The target is dihydrofolate reductase, with this sequence: MTEPNVTLVVAVSSNGIIGRDGGLPWHLPSDLKRFKALTLGKPVIMGRKTWASIGRPLPGRPNIVISRDANFTAEGAVVVASLEAALAEGRRLAVELGTGEVCVIGGGEIYRQAIGLADILHVTTVAAEVDGDTRFPTIDPAIFEKTVDEPLPRGEKDSHAMHFSTWRRKS

The starting binder is a nanobody, numbered sequentially along its chain: QVQLQESGGGLVQPGGSLRLSCAASGSVFRRNNMGWYRQPPGKQREWVATISRGGSTDYADSVKGRFAISRDNAKNTVYLQMNDLKPEDTAVYYCNAFNSFLDSWGQGTQVTVSS

Folding the sequences together gives this model.
Amino acid sequence: MTEPNVTLVVAVSSNGIIGRDGGLPWHLPSDLKRFKALTLGKPVIMGRKTWASIGRPLPGRPNIVISRDANFTAEGAVVVASLEAALAEGRRLAVELGTGEVCVIGGGEIYRQAIGLADILHVTTVAAEVDGDTRFPTIDPAIFEKTVDEPLPRGEKDSHAMHFSTWRRKS
Amino acid sequence: QVQLQESGGGLVQPGGSLRLSCAASGSVFRRNNMGWYRQPPGKQREWVATISRGGSTDYADSVKGRFAISRDNAKNTVYLQMNDLKPEDTAVYYCNAFNSFLDSWGQGTQVTVSS
Repeated sequence: MTEPNVTLVVAVSSNGIIGRDGGLPWHLPSDLKRFKALTLGKPVIMGRKTWASIGRPLPGRPNIVISRDANFTAEGAVVVASLEAALAEGRRLAVELGTGEVCVIGGGEIYRQAIGLADILHVTTVAAEVDGDTRFPTIDPAIFEKTVDEPLPRGEKDSHAMHFSTWRRKS
Repeated sequence: QVQLQESGGGLVQPGGSLRLSCAASGSVFRRNNMGWYRQPPGKQREWVATISRGGSTDYADSVKGRFAISRDNAKNTVYLQMNDLKPEDTAVYYCNAFNSFLDSWGQGTQVTVSS
């Protein structure tokens, strides 16, 4: 059995921003639908700040939260102390579920740690420039090959236009 | 469960003004960005405006300069001030609360701009 892939899923501004104090001002129902389709039935790994921003467990997916605070609890999620522990738990659950991958959904520090271990990146680039303090790591084209590259016209429900790309780690 | 409740819709003449309100639970409000959408007769729901947790705003081109979104964190309420209303602004207006992973919607309030 092939070890489950590590997949990063992210929405990022055109200038590379994934987070800022006060939140990002875009709403993209089309991207929320795609995010659900990419992650449903699969383990999802996130940091404590991302967990807090969601406000509840994402339904239909095992939720794994990374926190070094031994007193931290998250009802409806498995709490682990490190990315390594999160990937171990996520891969174990992926095997049990038969899904073939584990998804990393943020935030910035978790993405920075995880990109070196990632097999697949699903990136939604939002047509917005944002002043912010958290960036997605640079995708190195020597390491990752873009296998999907499609502009997504702004749907009437989306606040902004998007561009979707999938990157796969080169063999 | 998220609950969002819109109010303030009604009938108004072209050139008139209305202020829409949307109340949310405190935990939903603090965690989320807020937005307004509208559904004109016979059309799909379309984006109008968003306001982030920190107060940053953005608007659809069709309403820039006429509409203003604001939030009152003490009252857990988001507002849409609509000025210089035109017949094409006629729609059901929906409030929503959203983040990068989930969204929630109100039931809507009717705005009709007619002479």

The site combines loops, including target residues 22 to 28 and 156 to 160, with helices bearing L32, F35 and I54. The binder's CDR1 and CDR2 hydrogen-bond to the target's backbone, its framework lies against H27 and the loop around K157, and CDR3 reaches a largely hydrophobic pocket. All structures here are predictions, and every outcome is computed from the modelled interface, not measured. Each trial edits the current lead, initially the starting nanobody.

The first trial changes G to S at position 54 in CDR2, where the glycine makes a backbone-to-backbone hydrogen bond with target G22. The variant ranks lower, and its placement on the target is uncertain. Serine has the same backbone groups, so the turn may depend on a conformation that glycine adopts more easily.

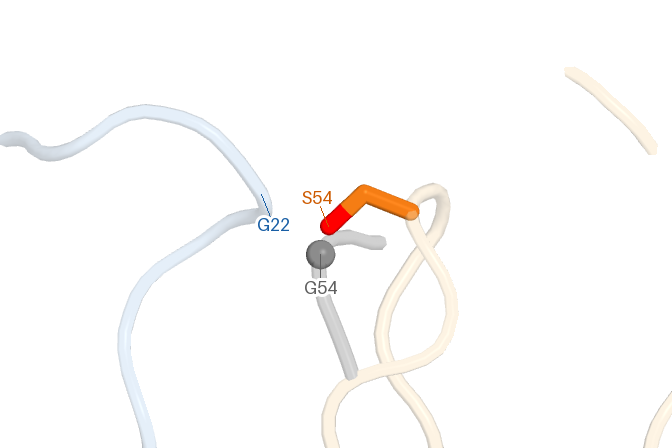
G to S at position 54 beside target G22, with the old side chain in gray, the new one in orange and target residues in blue. The close-ups each come from a single predicted structure, whose polar contacts are dashed; the description keeps to bonds found in a majority of the models.

Trial 2 makes two CDR3 edits, F to K at position 98 and S to N at position 100. The phenylalanine rests against target W26 and H27, while the serine only grazes target L32. The pair scores below the current lead and yields no reliable complex. Lysine is probably a poor substitute for a ring among aromatic neighbours, though either edit could be responsible.

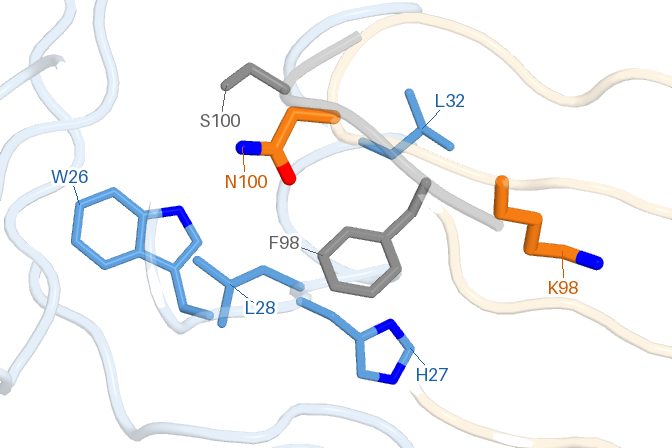
F to K at position 98 and S to N at position 100, with target W26, H27, L28 and L32.

Trial 3 changes R's counterpart in size, the CDR3 phenylalanine in the pocket: F to R at position 101. The ring sits among target F35, T50, I54 and I105. The ranking is essentially unchanged, and the current lead stays. Arginine still lies against F35 and I54, and it hydrogen-bonds to target Y111 and the backbone of V9 and I105. These polar partners may offset the cost of burying a charge.

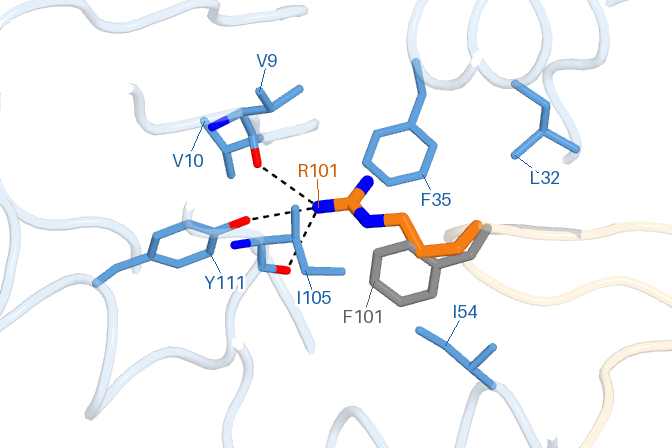
F to R at position 101, with target V9, F35, I54, I105 and Y111.

Trial 4 pairs R to N at position 53 with F to I at position 98. The CDR2 arginine contacts target G22 and bonds to it through the backbone, and the phenylalanine covers W26 and H27. Together the edits are expected to hurt, and no dependable binding mode emerges. Isoleucine is hydrophobic but has no flat face, which may matter here, although the shorter residue at 53 could also contribute.

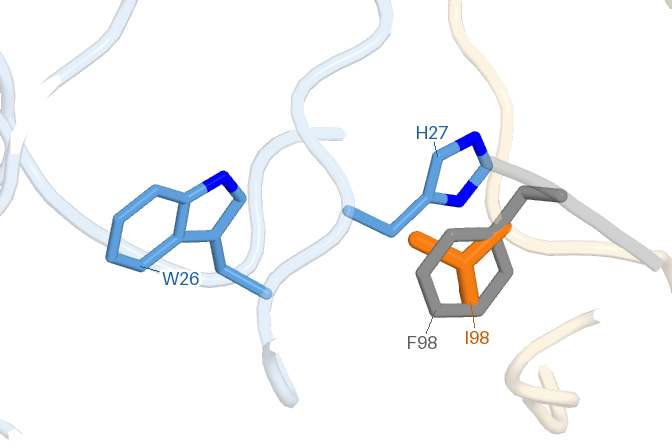
F to I at position 98, placed on the earlier design's pose, with target W26 and H27.

In trial 5, S to R at position 100 accompanies L to G at position 102. The serine just reaches target L32, and the CDR3 leucine nestles against target I54, R56 and L58. The variant scores about level with the current lead and is not kept. The arginine skims target V9 to A11, L32 and F35, and the glycine only brushes L32. Binder F101 picks up L58, perhaps making up for part of the leucine's lost packing.

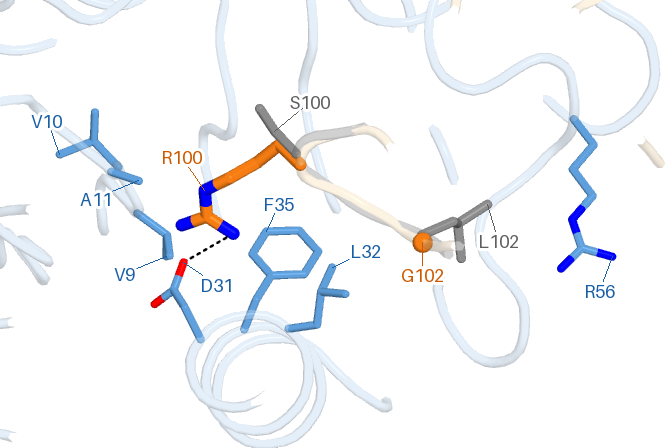
S to R at position 100 and L to G at position 102, with target V9, V10, A11, L32, F35 and R56.

Trial 6 replaces two aspartates, D to N at position 58 and D to L at position 103. The first, in CDR2, hydrogen-bonds to target H160. The second, in CDR3, hydrogen-bonds to target H27 and also touches L32. This design ranks worse and cannot be placed with confidence. Leucine cannot keep the bond to H27, which is one possible cause, but the edits are not separated.

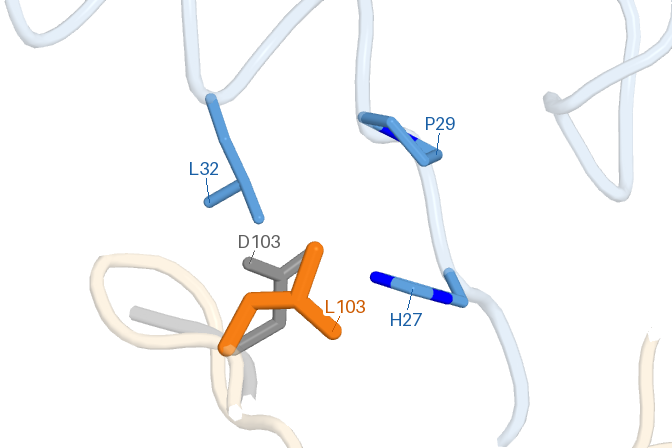
D to L at position 103, placed on the earlier design's pose, with target H27, P29 and L32.

Trial 7 combines N to L at position 33 with N to D at position 96. The CDR1 asparagine hydrogen-bonds to the backbone of target L24, and the CDR3 asparagine to H27. The result ranks lower, with no trustworthy model of the complex. Leucine would leave a backbone group without its partner, and aspartate trades a hydrogen-bond donor for a charge. Either could explain the loss.

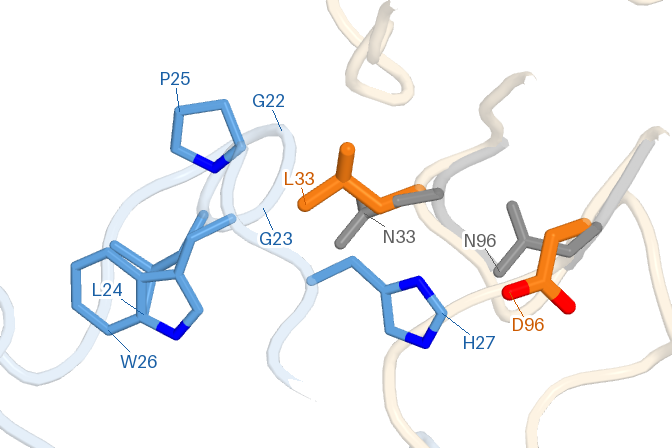
N to L at position 33 and N to D at position 96, placed on the earlier design's pose, with target residues G22 to H27.

Trial 8 changes S to G at position 100, a residue whose contact is a light touch on target L32. The variant scores far above the current lead and replaces it. Glycine hardly meets L32 either, and the differences appear elsewhere. Binder N33 gains a hydrogen bond to the backbone of target W26, binder T50 bonds to H27, and binder N96 settles against H27. Meanwhile binder Y37 loses its bond to H27, D58 its bond to H160, and S52 its contact with G23. The likely explanation is that glycine frees the CDR3 backbone and lets the nanobody seat differently.

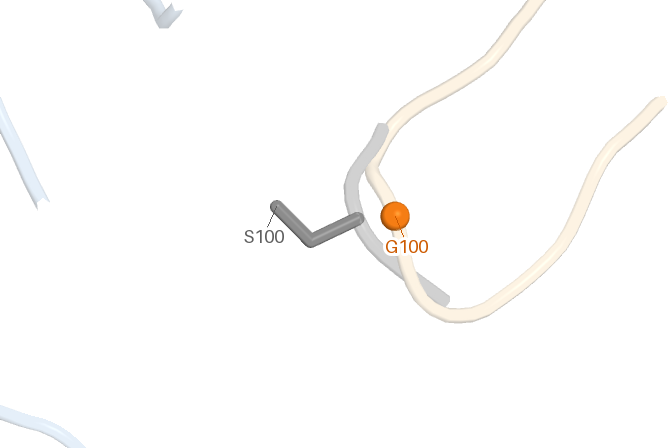
S to G at position 100, with no target residue near enough to be drawn.

Trial 9 makes F to A at position 98 and D to Y at position 103. In the current lead the phenylalanine spans target W26, H27, L28 and L32, and the aspartate leans on L32. The pair ranks much worse, and the prediction gives no firm docking position. Alanine would leave a broad surface uncovered, while tyrosine may be too bulky for the aspartate's place.

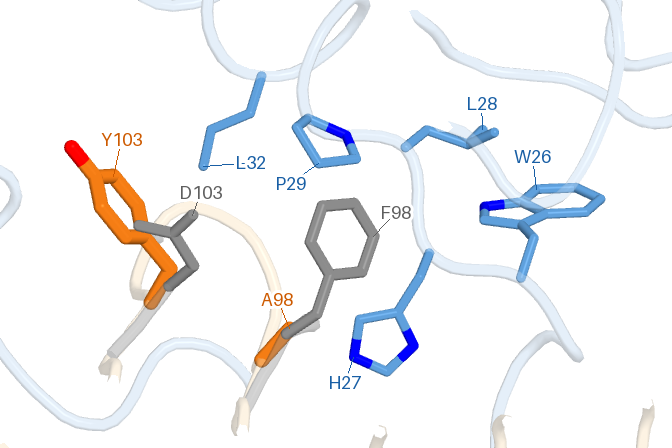
F to A at position 98 and D to Y at position 103, placed on the earlier design's pose, with target residues W26 to P29 and L32.

Trial 10 changes N to S at position 33, where the asparagine now bonds to the backbone of both target L24 and W26. The edit makes little difference to the ranking and is set aside. Serine keeps only the bond to L24. Binder Y37 and D103 regain bonds to target H27, and R53 bonds to the backbone of D21, while binder T50 and N96 loosen their hold on H27 and F98 leaves L28. The exchanges seem to cancel, suggesting that a smaller polar residue can serve here.

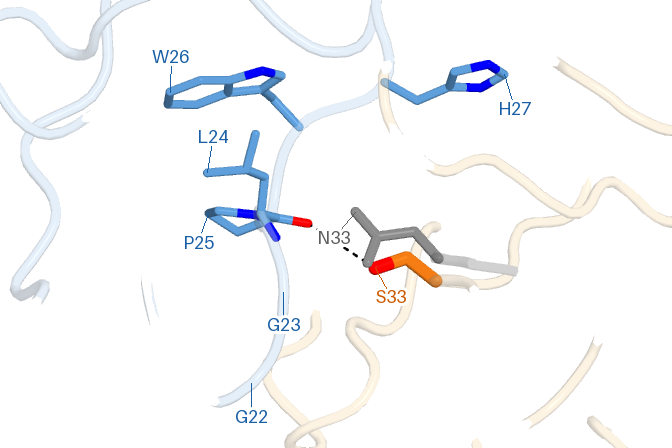
N to S at position 33, with target residues G22 to H27.

Trial 11 brings together G to H at position 35 and T to L at position 50. The CDR1 glycine lies at the edge of target H27, and the CDR2 threonine both contacts that histidine and hydrogen-bonds to it. The design falls far below the current lead, with its orientation unresolved. Both replacements are larger and may crowd H27, and leucine also lacks the threonine's hydroxyl.

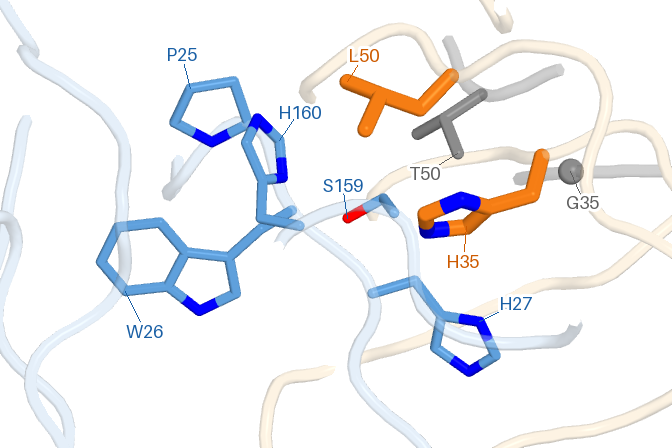
G to H at position 35 and T to L at position 50, with target P25, W26, H27, S159 and H160.

Trial 12 alters both CDR3 phenylalanines, F to P at position 98 and F to W at position 101. One covers target W26, H27, L28 and L32, and the other fills the pocket of target F35, T50, I54 and I105. The combination is expected to hurt badly, and no convincing complex forms in the model. Proline removes an aromatic face and constrains the loop, so the result says little about tryptophan alone.

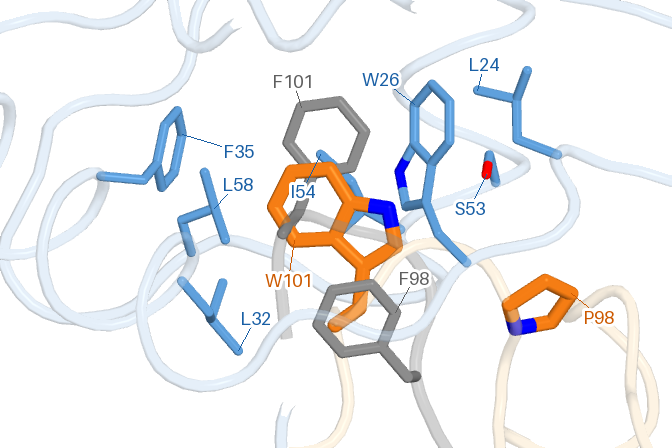
F to P at position 98 and F to W at position 101, with target W26, L32, F35, I54 and L58.

Trial 13 joins A to V at position 97 with F to L at position 101. The CDR3 alanine makes marginal contact with target H27, and the phenylalanine occupies its pocket beside F35 and I105. This variant ranks far lower and has no reliable placement. Leucine may fill the pocket less well, without the polar bonds that arginine makes there, or the branched valine may disturb the base of the loop.

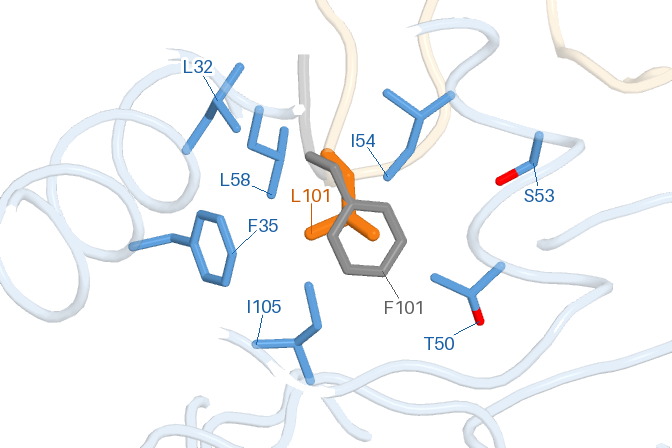
F to L at position 101, with target L32, F35, T50, I54 and I105.

Trial 14 makes a single edit, F to S at position 98, replacing the ring that lies across target W26, H27, L28 and L32. It scores far below the current lead, and the modelled binding mode becomes uncertain. With no second edit involved, the loss belongs to this position. A small polar side chain presumably cannot cover these aromatic and aliphatic neighbours.

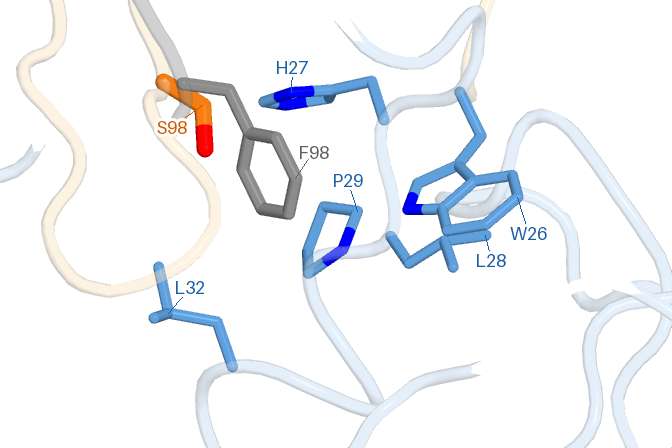
F to S at position 98, with target W26, H27, L28, P29 and L32.

Trial 15 combines D to I at position 58 with L to E at position 102. The aspartate by now only grazes target H160, while the leucine lies against target I54, R56 and L58. The variant ranks far higher and becomes the current lead. Glutamate forms a salt bridge with R56 and stays in contact with L58, and isoleucine lightly meets target P25, W26, S159 and H160. Binder W47 gains contact with H27, whereas F98 leaves W26 and binder S56 and N99 lose hydrogen bonds. Charge pairing is an attractive explanation, but replacing a barely engaged aspartate with a nonpolar residue may also help, and neither edit is tested alone.

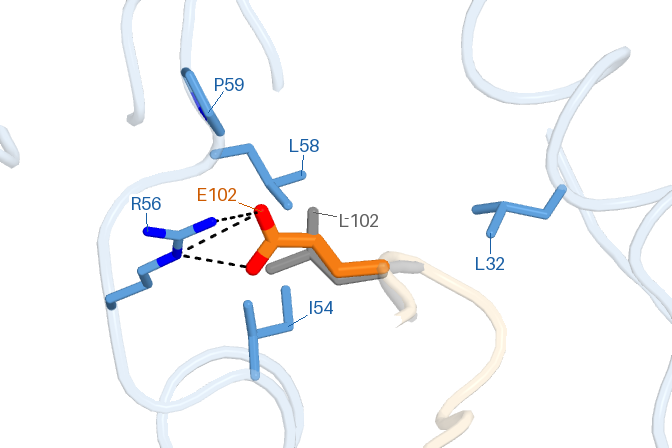
L to E at position 102, with target L32, I54, R56, L58 and P59.

Trial 16 makes R to I at position 31 and F to M at position 98. The CDR1 arginine hydrogen-bonds to the backbone of target A52 and rests on G55, and the phenylalanine contacts H27, L28 and L32. The pair ranks much lower, leaving the complex poorly defined. Flexible methionine may be unable to stand in for a rigid ring, though the isoleucine could share the blame.

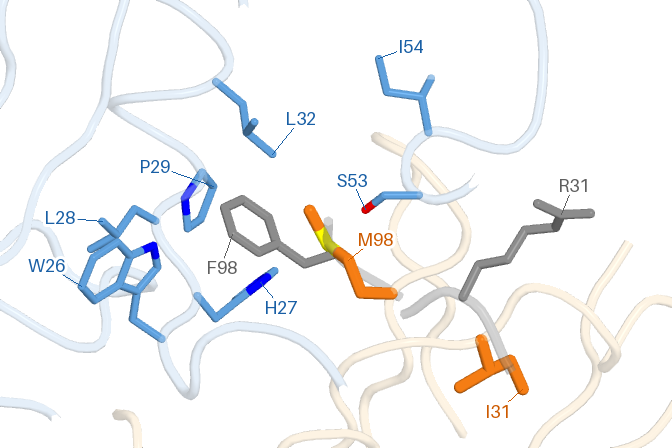
R to I at position 31 and F to M at position 98, with target W26, H27, L28, L32, S53 and I54.

Trial 17 changes G to S at position 100, restoring the starting residue where glycine lightly touches target L32 and F35. The edit is expected to hurt, so glycine stays. Serine still only skims L32. Binder N33 loses its bond to the backbone of W26, Y37 leaves P29 and W47 leaves H27. In exchange, Y37 bonds to H27, binder I58 meets P25 and F98 returns to W26. As in trial 8, position 100 appears to act through how the whole binder sits.

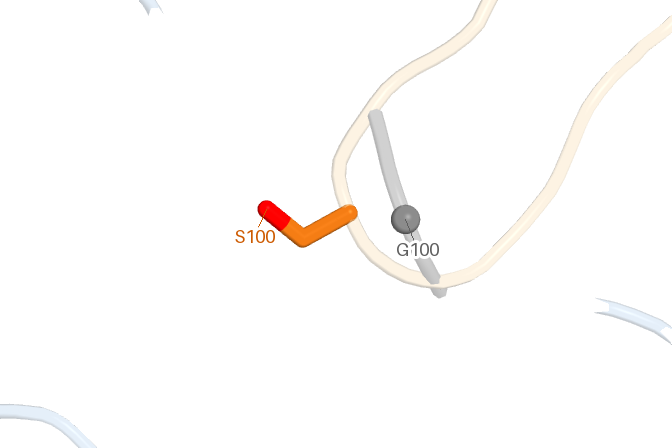
G to S at position 100, shown without target residues because none is close enough.

Trial 18 pairs R to M at position 31 with F to Y at position 98. The arginine engages target A52 and G55, and the phenylalanine lies on H27, L28 and L32. This design scores above the current lead and takes its place. Tyrosine keeps those ring contacts, reaches target W26 and hydrogen-bonds to the backbone of L28. Methionine gives up the bond to A52 and rests on target S53. Elsewhere, binder R53 gains contact with G23 and W47 loses H27. An aromatic ring with an added polar anchor plausibly suits this patch, but the gain cannot be divided between the edits.

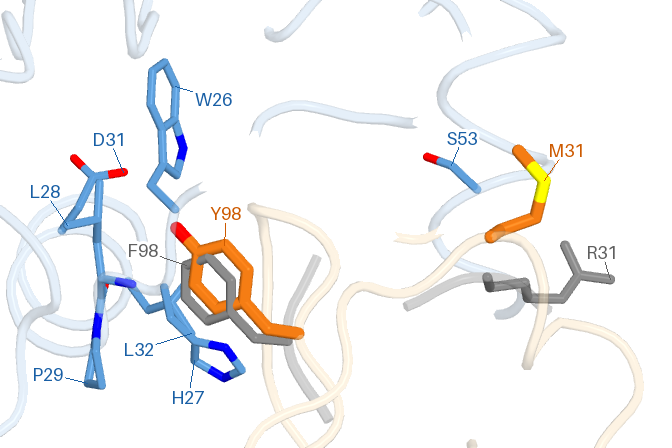
R to M at position 31 and F to Y at position 98, with target W26, H27, L28, L32 and S53.

The best design overall carries M31, I58, Y98, G100 and E102. It ranks far above the starting nanobody, and its interface is predicted with confidence.

Its sequence is: QVQLQESGGGLVQPGGSLRLSCAASGSVFRMNNMGWYRQPPGKQREWVATISRGGSTIYADSVKGRFAISRDNAKNTVYLQMNDLKPEDTAVYYCNAYNGFEDSWGQGTQVTVSS

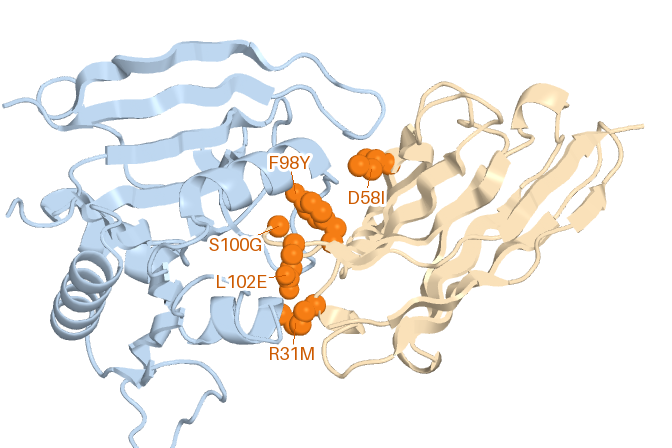
The final complex, with the target in pale blue, the binder in pale orange and the side chains that differ from the start as orange spheres.

For this target, the predictions favor a binder built around CDR3. Position 98 calls for an aromatic ring, phenylalanine or tyrosine, against target W26, H27, L28 and L32. Every design without one ranks lower, although only serine is tested alone. Glycine is preferred to serine at 100, apparently for its backbone freedom. At 101, phenylalanine fills the pocket by target F35, I54 and I105, and arginine does about as well by reaching polar partners. Glutamate at 102 complements target R56, with its predicted benefit seen only alongside isoleucine at 58.

Around this core, the models favor modest polar side chains: asparagine or serine at binder position 33 for the backbone of target L24, and binder T50 and N96 for target H27. The CDR2 turn is best left with glycine at 54, bonded to target G22. Binder Y37 and W47 hold the loop around target K157, and neither is edited in these trials. The predictions argue against removing the ring at 98 or putting serine at 54 or 100. More tentatively, because the evidence comes from paired edits, they also discourage adding bulk beside target H27 or replacing the binder's hydrogen-bonding residues there with purely nonpolar ones.